Redesigning a nanobody against a RidA family protein, one replacement at a time

The target is a RidA family protein, shown here as a sequence that may be one domain of it: MMERYDVGPRMSEMTVHNKVAYLSGQIPEDTSQDITGQTRQVLAEIDKLLALVASDRQHVLRAEVFLADIADFDGMNKAWDEWVVEGATPARATFEAKLAHAEWKVEIVITAAVP
The binder is a nanobody, numbered sequentially from its first residue, and it starts as: QVQLQESGGGLVQAGGSLRLSCAASGTTVGSYSNGWYRQAPGKEREFVAAIFRGGGTYYADSVKGRFTISRDNAKNTVYLQMNSLKPEDTAVYYCAVKQLDAGYGVRYFYWGQGTQVTVSS

Backbone model:
């Protein structure tokens, strides 16, 4: 059975199928913050969405991190390293990409297991 | 165009209550997730509460049990009921909606202007 959360006219915030959650790309709320602050916000938004389906950061399978500027890699990792759970880190890839809005320093796409 | 207008802030003594309102236009509050955030002087804006389209709610640990987010779809308004207020709750409170940006059609946060809440000891 497929479930959809926060269904909009063009996209859903999250879909779930066969106990796997697929999140839309998560973006910062307050873009006045530096890369570390924006990454913390994005990760907190991911926590909120995973909680809707009784999942959490320990169940993240795949993470794709898109940086507006690859020089921000270390600042992103500062927030990331605070957030991940030792022994339960996801399969992660990090890329540089021109994001849809110039003020976004980071966007993260998450796939997670639903326990 | 999305416009959000907060109201209901003010000065209140510790232990008191306030109800914030966020009137929306250019969006339908029931169609997207809505949230409240706050920013104290010299600090970063922090999350307070969210209500998802399906009615699920999520709260920051510092406000759980004291604050309640709700919405009235007929009035296109989101509310934050704040009970048992503490001096630490003093901040400018902002409402936000995460919806499609008209330009690229991706999700984007739209913000109100903020309303000041001051809790005196």
């Amino acid at each position: 059975m497929m479930e959809r959360y926060d269904v909009g006219p063009r996209m859903s915030e999250m879909t779930v199928h066969n106990k796997v959650a697929y999140l839309s790309g998560q973006i910062p709320e307050d873009t006045s913050q530096d890369i570390t602050g924006q990454t913390r916000q994005v990760l907190a938004e991911i926590d909120k969405l995973l909680a809707l389906v009784a999942s959490d950061r320990q169940h993240v399978l795949r993470a794709e991190v898109f940086l507006a500027d690859i020089a921000d890699f270390d600042g992103m990792n500062k927030a990331w390293d605070e957030w991940v759970v030792e022994g339960a880190t996801p399969a992660r890839a990090t890329f540089e990409a021109k994001l849809a809005h110039a003020e976004w320093k980071v966007e993260i796409v998450i796939t997670a297991a639903v326990p | 165009q999305v416009q959000l207008q907060e109201s209901g802030g003010g000065l209140v003594q510790a232990g008191g209550s306030l109800r914030l309102s966020c009137a929306a236009s250019g969006t339908t509050v029931g169609s997207y997730s809505n949230g409240w955030y706050r920013q104290a002087p010299g600090k970063e804006r922090e999350f307070v509460a969210a209500i998802f389209r399906g009615g699920g709610t999520y709260y920051a640990d510092s406000v759980k049990g004291r604050f309640t987010i709700s919405r009235d779809n007929a009035k296109n308004t989101v509310y934050l009921q704040m009970n048992s207020l503490k001096p630490e709750d003093t901040a400018v409170y902002y409402c936000a909606v995460k919806q499609l940006d008209a330009g690229y059609g991706v999700r984007y946060f739209y913000w109100g202007q903020g309303t000041q809440v001051t809790v005196s000891s």
Every structure and every effect on binding described here is computed from models, and none of it has been tested in the laboratory.

The first trial puts glutamate in place of Ser33, in the nanobody's first binding loop (CDR1). Predicted change in the binder's hold on the target: much tighter, so this replacement is carried forward. Ser33 is a small side chain that only just reaches the target's Asp6. Glu33 extends further and forms a salt bridge with the target's Lys48, although it also lies near two acidic target residues, Asp6 and Glu45. A likely reason for the predicted gain is that a longer, charged side chain can engage this charged patch where serine cannot, with the attraction to Lys48 outweighing the repulsion.

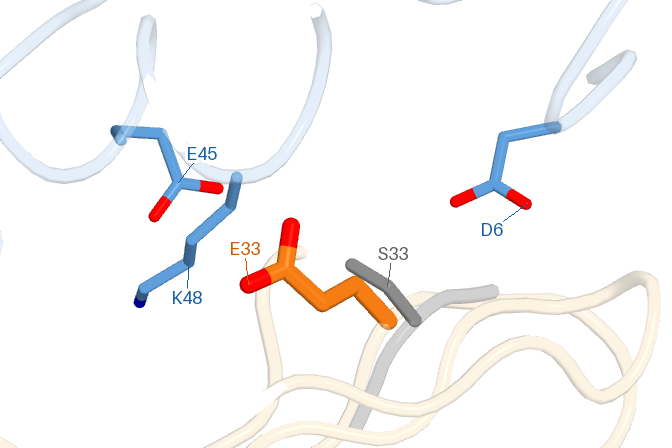
Glutamate in place of Ser33, with the old side chain in gray, the new one in orange and the target's Asp6, Glu45 and Lys48 in blue. Dashes in these pictures mark polar contacts in a single prediction; a bond that most other predictions lack is treated as absent in the text.

The second trial puts glutamate in place of Leu100, in the long third loop (CDR3). Checked in silico, it looks like a binder upgrade, and it joins Glu33 in the best design so far. Leu100 lies against the target's Pro9, Arg10 and Met11, while Glu100 keeps only the Pro9 contact. Nearby, the binder's Tyr104 gains a hydrogen bond from its backbone to target Arg10 and gives up its packing on target His101. Contact is lost overall at position 100, so packing does not explain the prediction. A negative charge near the target's Arg10 may help, but the model shows no salt bridge between them.

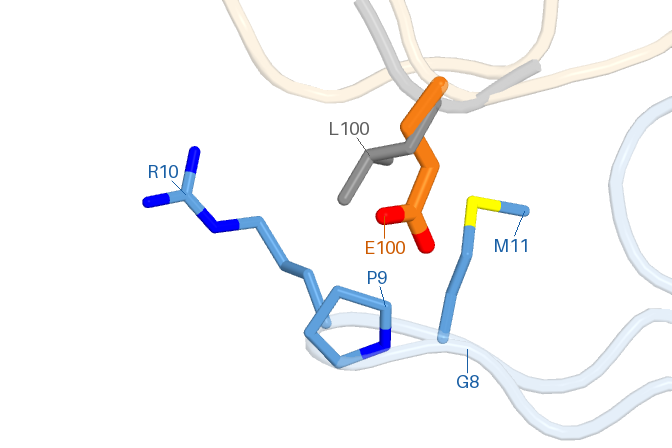
Glutamate in place of Leu100, shown with the target's Gly8, Pro9, Arg10 and Met11.

The third trial makes two replacements in CDR3: tryptophan in place of Tyr104 and serine in place of Tyr108. What the pair does to predicted binding, relative to the best design so far, is reduce it, so neither is kept. Trp104 holds the same contacts as Tyr104, a backbone hydrogen bond to target Arg10 and packing on target Ala100. The visible loss is at position 108. Tyr108 packs against the target's His101, Glu103 and Trp104 and hydrogen-bonds to Glu103, whereas Ser108 makes only marginal contact with Ile27, His101 and Trp104. The small serine is the likelier cause, but the pair does not separate the two effects.

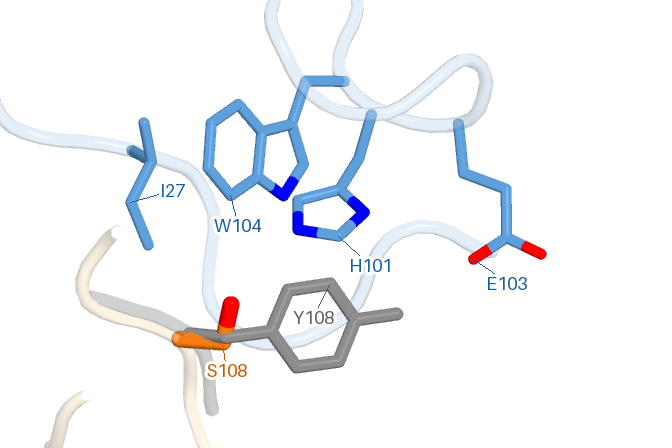
Serine in place of Tyr108, shown with the target's Ile27, His101, Glu103 and Trp104.

The fourth trial puts leucine in place of Gly105, also in CDR3. Against the target, this variant is predicted to perform worse than the best design so far, which stays unchanged. Neither residue does much at the interface itself: both Gly105 and Leu105 only graze the target's Arg10 and Met11. The difference shows next door, where the binder's Tyr104 now packs on target Arg10 instead of target Ala100. One possible reason is that leucine's added bulk disturbs the loop around it, but the contacts are thin evidence for that.

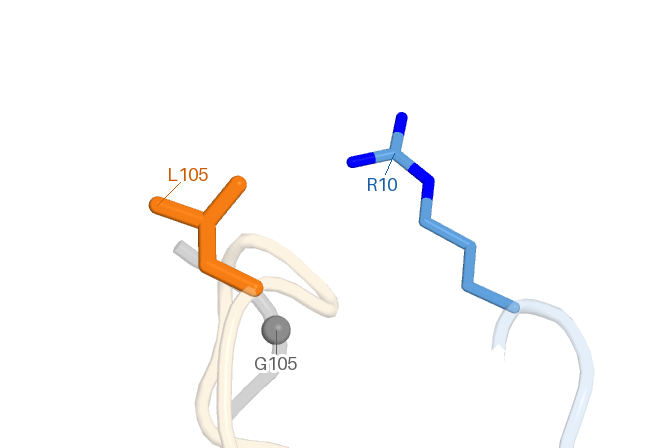
Leucine in place of Gly105, shown with the target's Arg10.

The fifth trial puts arginine in place of Phe109, near the end of CDR3. Predicted change in the binder's hold on the target: much looser, and the replacement is dropped. Phe109 packs on the target's Ile27, Pro28 and Glu29. Arg109 gains salt bridges to target Glu29 and Glu45, but it loses Ile27 and Pro28 and sits near the like-charged Lys48. The binder's Tyr37 also lets go of target Glu29, and its Tyr108 loses the hydrogen bond to target Glu103. The new salt bridges apparently do not repay the loss of an aromatic ring from a partly nonpolar surface.

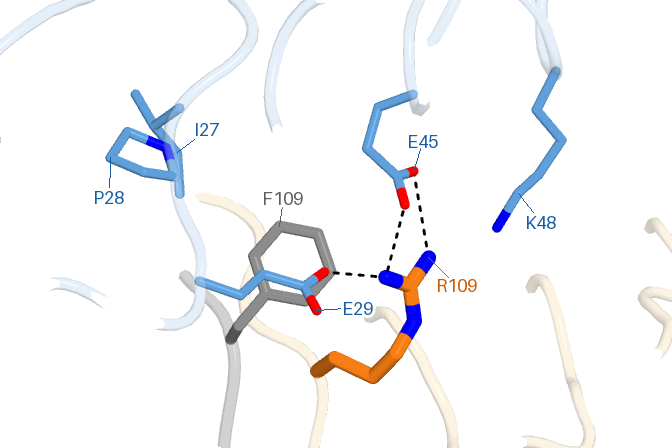
Arginine in place of Phe109, shown with the target's Ile27, Pro28, Glu29, Glu45 and Lys48.

The sixth trial puts proline in place of Arg107, in CDR3. Checked in silico, it looks like a binder downgrade, and Arg107 stays. That arginine is busy: its side chain hydrogen-bonds to the backbone of the target's Asp6 and Met11, packs on Met11 and Glu13, and forms a salt bridge with Glu13. Pro107 keeps only the packing on Met11. Proline's side chain has neither charge nor hydrogen-bonding ability, so the loss of those polar contacts is a reasonable explanation for the prediction.

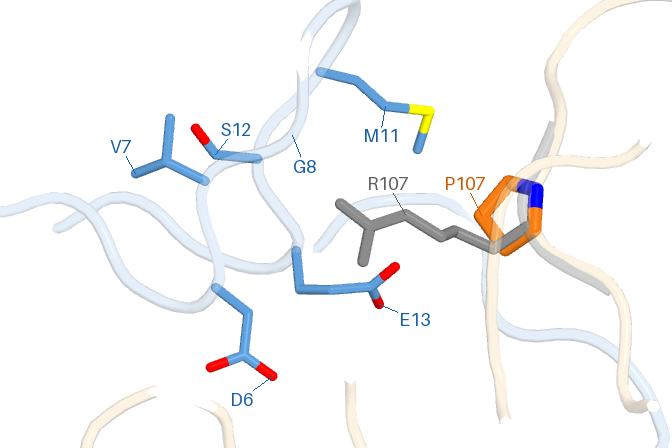
Proline in place of Arg107, shown with the target's Asp6, Val7, Gly8, Met11, Ser12 and Glu13.

The seventh trial puts valine in place of Tyr58, in the second loop (CDR2). What it does to predicted binding, relative to the best design so far, is reduce it, and Tyr58 is retained. The contacts alone would not suggest this. Tyr58 packs on the target's Lys48 and Ala51; Val58 touches both and adds Leu52, while the binder's Glu44 picks up a salt bridge with target Arg40. Valine is smaller and has no aromatic ring, so it may cover the same residues less fully, but that remains a guess.

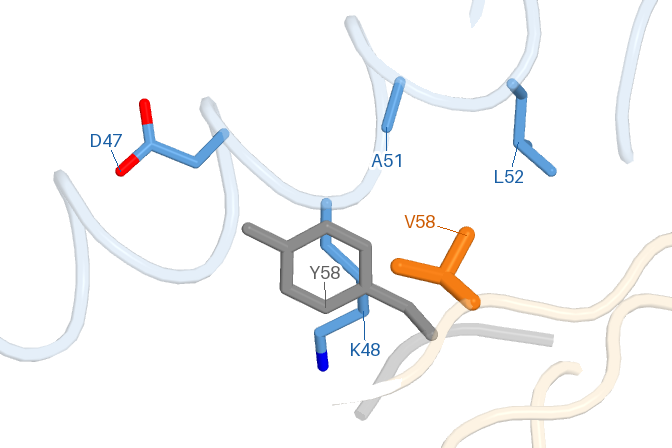
Valine in place of Tyr58, shown with the target's Asp47, Lys48, Ala51 and Leu52.

The eighth trial combines proline in place of Arg107 with phenylalanine in place of Tyr108. Against the target, this pair is predicted to perform far worse than the best design so far, which is again unchanged. Pro107 loses the same polar contacts as before. Phe108 still packs on the target's His101 and Trp104 but no longer contacts Glu103, by packing or by hydrogen bond. Proline alone gave a smaller predicted loss, so the phenylalanine probably adds a cost of its own, consistent with the missing hydroxyl. It is not tested by itself here.

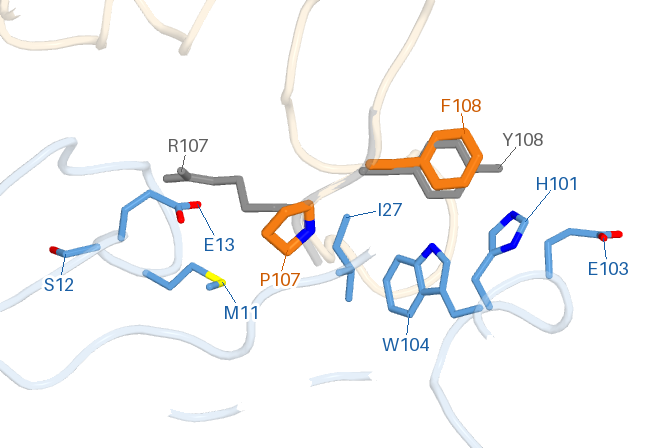
Proline in place of Arg107 and phenylalanine in place of Tyr108, shown with the target's Met11, Ser12, Glu13, Ile27, His101, Glu103 and Trp104.

The ninth trial makes two replacements in CDR2: alanine in place of Phe52 and aspartate in place of Gly56. Predicted change in the binder's hold on the target: much looser, so both are rejected. Phe52 packs on the target's Asp6, Lys48, Leu49 and Leu52, and Ala52 holds none of them steadily. Gly56 has only a slight contact with target Leu52, which Asp56 loses. The disturbance spreads: the binder's Tyr37 and Phe47 lose contacts with target Lys48, and its Arg53 loses a backbone hydrogen bond to target Asp6. Removing the large ring of Phe52 is the more plausible cause, though the two changes were made together.

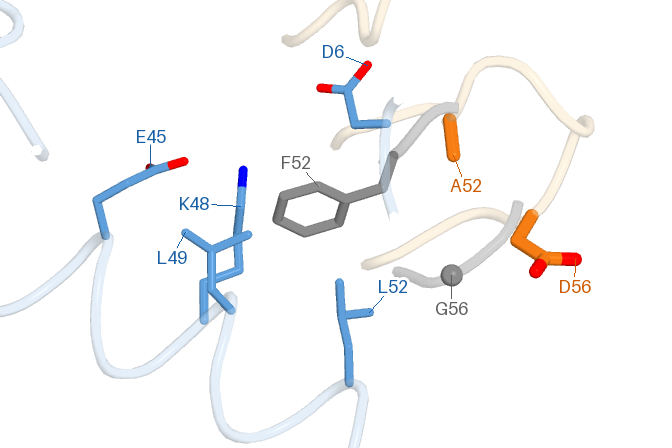
Alanine in place of Phe52 and aspartate in place of Gly56, shown with the target's Asp6, Glu45, Lys48, Leu49 and Leu52.

The tenth trial puts methionine in place of Tyr104 and phenylalanine in place of Arg107. Checked in silico, the pair looks like a binder downgrade, and the best design so far stands. Met104 does what Tyr104 did, with the backbone hydrogen bond to target Arg10 and packing on target Ala100, and it adds packing on His101. Phe107 packs on the target's Met11, Ser12 and Glu13 but has none of arginine's hydrogen bonds or its salt bridge. The binder's Val106 also comes away from target Trp104. The lost charge at 107 is the likelier problem, although this pair alone cannot prove it.

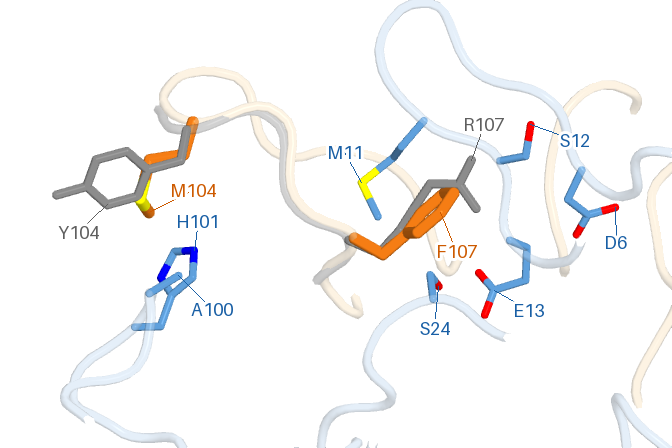
Methionine in place of Tyr104 and phenylalanine in place of Arg107, shown with the target's Asp6, Met11, Ser12, Glu13, Ser24, Ala100 and His101.

The eleventh trial puts histidine in place of Lys98, at the start of CDR3. What it does to predicted binding, relative to the best design so far, is reduce it sharply, and Lys98 stays. Lys98 forms salt bridges with two acidic target residues, Glu13 and Glu45, packs on both, and hydrogen-bonds to target Gln26. His98 keeps a single hydrogen bond to Glu13. Histidine is shorter and carries a full positive charge less reliably than lysine, which probably makes it a poor substitute between two glutamates.

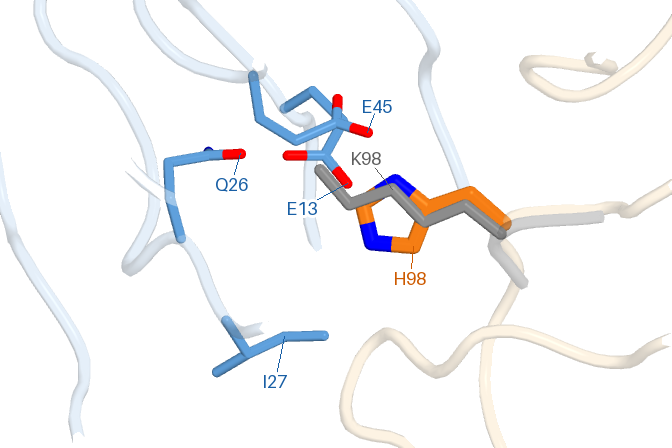
Histidine in place of Lys98, shown with the target's Glu13, Gln26, Ile27 and Glu45.

The twelfth trial returns to CDR1 with lysine in place of Glu33. Against the target, this variant is predicted to perform about on par with the best design so far, so Glu33 is kept. In the current model Glu33 no longer shows its salt bridge to target Lys48; it simply sits near the like-charged Glu45. Lys33 turns that into a salt bridge and packs on Glu45, but the binder's Tyr37 loses its hydrogen bond to target Lys48. Those changes may offset each other. With both acidic and basic target residues nearby, either charge seems tolerable here.

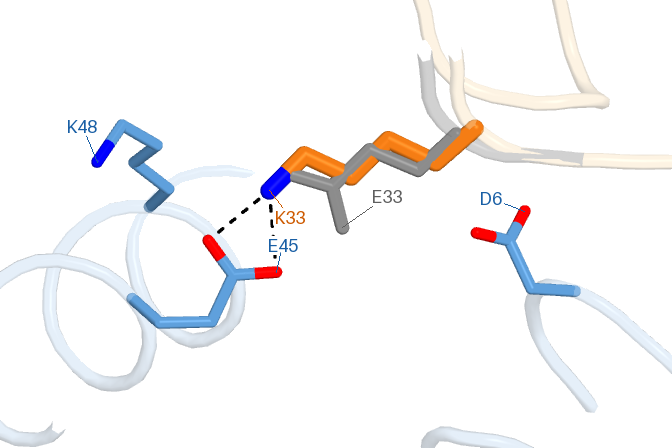
Lysine in place of Glu33, shown with the target's Asp6, Glu45 and Lys48.

The thirteenth trial puts aspartate in place of Tyr58, in CDR2, and glutamine in place of Tyr108, in CDR3. Predicted change in the binder's hold on the target: much looser, and neither is adopted. Asp58 still packs on the target's Lys48 but leaves Ala51. Gln108 loses the hydrogen bond to target Glu103 and has only faint contact with Ile27, His101 and Trp104. Both replacements remove an aromatic ring that was packed against the target, which probably accounts for much of the predicted loss, but their shares cannot be divided.

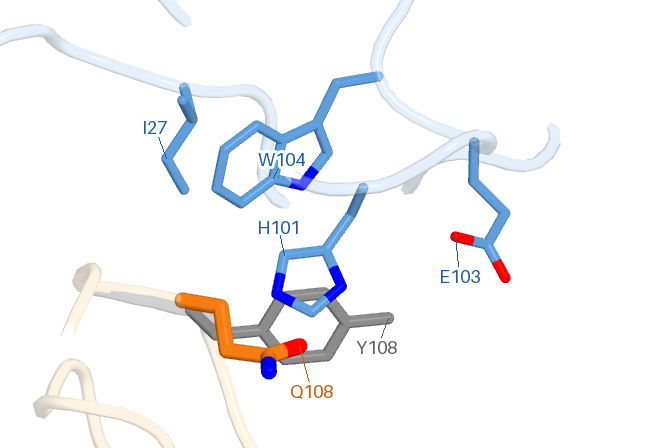
Glutamine in place of Tyr108, shown with the target's Ile27, His101, Glu103 and Trp104.

The fourteenth trial puts phenylalanine in place of Arg107, this time alone. Checked in silico, it looks like a binder downgrade, and arginine is kept. Phe107 packs on the target's Met11, Ser12 and Glu13, one residue more than Arg107 does, yet it has no salt bridge to Glu13 and no hydrogen bonds to the backbone of Asp6 and Met11. Extra packing does not seem to make up for the lost charge and polarity. The result also shows that this replacement is harmful in the predictions without any change at Tyr104.

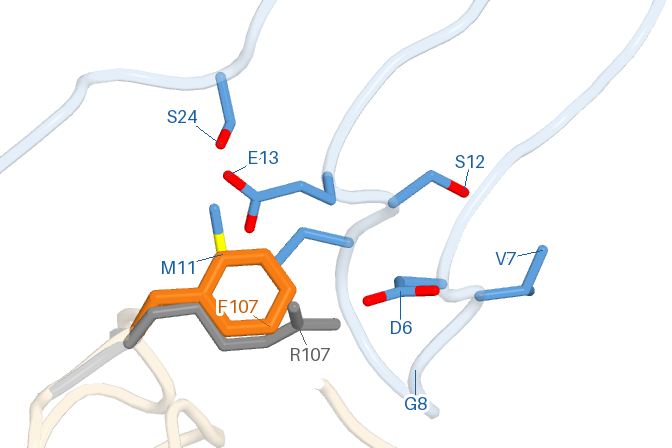
Phenylalanine in place of Arg107, shown with the target's Asp6, Val7, Gly8, Met11, Ser12, Glu13 and Ser24.

The fifteenth trial puts threonine in place of Asn34, in CDR1, and tyrosine in place of Phe109, in CDR3. What the pair does to predicted binding, relative to the best design so far, is improve it, and both are carried forward. Neither Asn34 nor Thr34 steadily touches the target. Tyr109 packs on the same target residues as Phe109: Ile27, Pro28 and Glu29. Elsewhere, the binder's Tyr37 loses its hydrogen bond to target Lys48, and Trp111 loses one to the backbone of target Glu29. The contacts therefore do not explain the gain, and the credit cannot be assigned to either replacement.

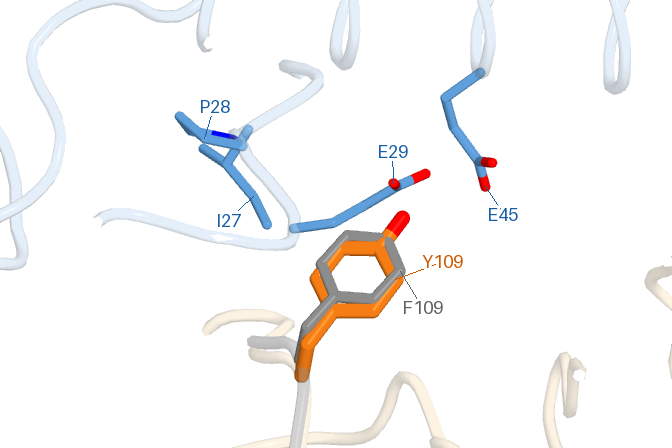
Tyrosine in place of Phe109, shown with the target's Ile27, Pro28, Glu29 and Glu45.

The sixteenth trial puts aspartate in place of Glu33. Against the target, this variant is predicted to perform far worse than the best design so far, which keeps its glutamate. Asp33 gains a backbone hydrogen bond to target Asp6 but, like Glu33, lies near the like-charged Glu45. Around it, the binder's Tyr37 loses its hydrogen bond to target Glu29, Phe52 comes off target Asp6 and Leu49, and Glu44 ends up near the like-charged Asp34 of the target. Tyr109 does gain a hydrogen bond to target Glu45. Aspartate has the same charge as glutamate but is shorter, so length appears to matter here.

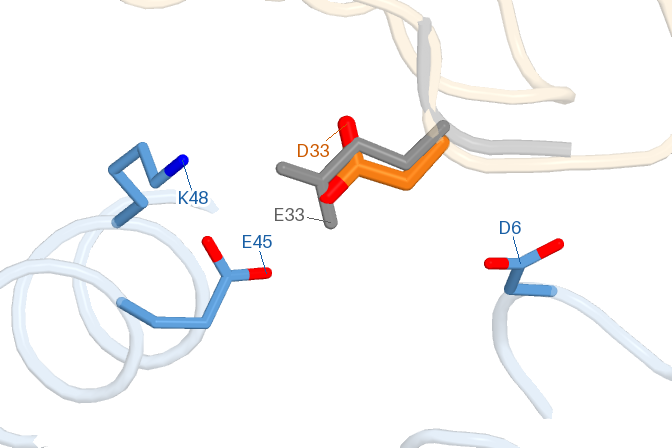
Aspartate in place of Glu33, shown with the target's Asp6, Glu45 and Lys48.

The seventeenth trial makes two replacements in CDR3: histidine in place of Asp101 and leucine in place of Tyr108. Predicted change in the binder's hold on the target: looser, so the best design so far is unchanged. Asp101 hydrogen-bonds to target His101, while the binder's new His101 has no steady contact. Leu108 still packs on the target's His101 and Trp104 but loses Glu103 entirely. The binder's Glu100 gains packing on target Gly8 and a hydrogen bond to the backbone of Arg10, which evidently does not compensate. Both replacements give up a polar contact, and either or both could be responsible.

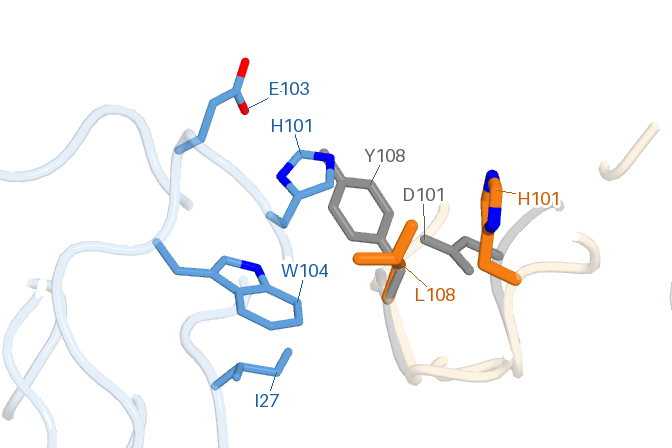
Leucine in place of Tyr108 and histidine in place of Asp101, shown with the target's Ile27, His101, Glu103 and Trp104.

The best design overall is the one from the fifteenth trial. It carries Glu33, Thr34, Glu100 and Tyr109, and it is predicted to bind far better than the starting nanobody: QVQLQESGGGLVQAGGSLRLSCAASGTTVGSYETGWYRQAPGKEREFVAAIFRGGGTYYADSVKGRFTISRDNAKNTVYLQMNSLKPEDTAVYYCAVKQEDAGYGVRYYYWGQGTQVTVSS

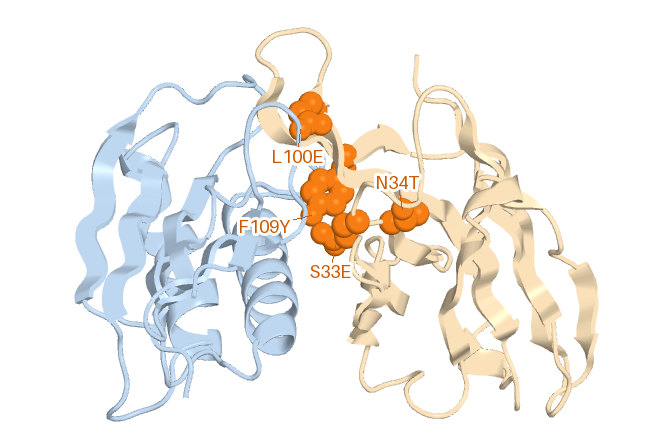
The whole final complex, with the target in pale blue, the binder in pale orange and the side chains that differ from the start as orange spheres.

What this target wants from a binder, as far as the predictions go, is a set of well-placed charges between aromatic side chains. Position 98 favors lysine, facing target Glu13 and Glu45, and histidine falls well short. Position 107 favors arginine, which combines a salt bridge to Glu13 with hydrogen bonds to the target's backbone; proline and phenylalanine each lose ground alone. Position 33 favors a long charged side chain, with glutamate and lysine about equal and aspartate much worse. At position 100, glutamate is preferred to leucine, for reasons the contacts leave open.

The aromatic positions are 52, 58, 108 and 109. Position 109 takes phenylalanine or tyrosine against target Ile27, Pro28 and Glu29, but not arginine. Tyr58 is preferred to valine. Tyr108, which packs on target His101 and Trp104 and hydrogen-bonds to Glu103, appears worth keeping: serine, phenylalanine, glutamine and leucine all appear in losing pairs, though never alone. The case for Phe52 is similar, resting on one pair.

The predictions advise against trading the charge at 98 or 107 for something weaker or neutral, shrinking the aromatic residues, or adding bulk at Gly105. Asp101 and Tyr104 were changed only alongside other residues, so their own importance is unsettled, as is the separate value of Thr34 and Tyr109.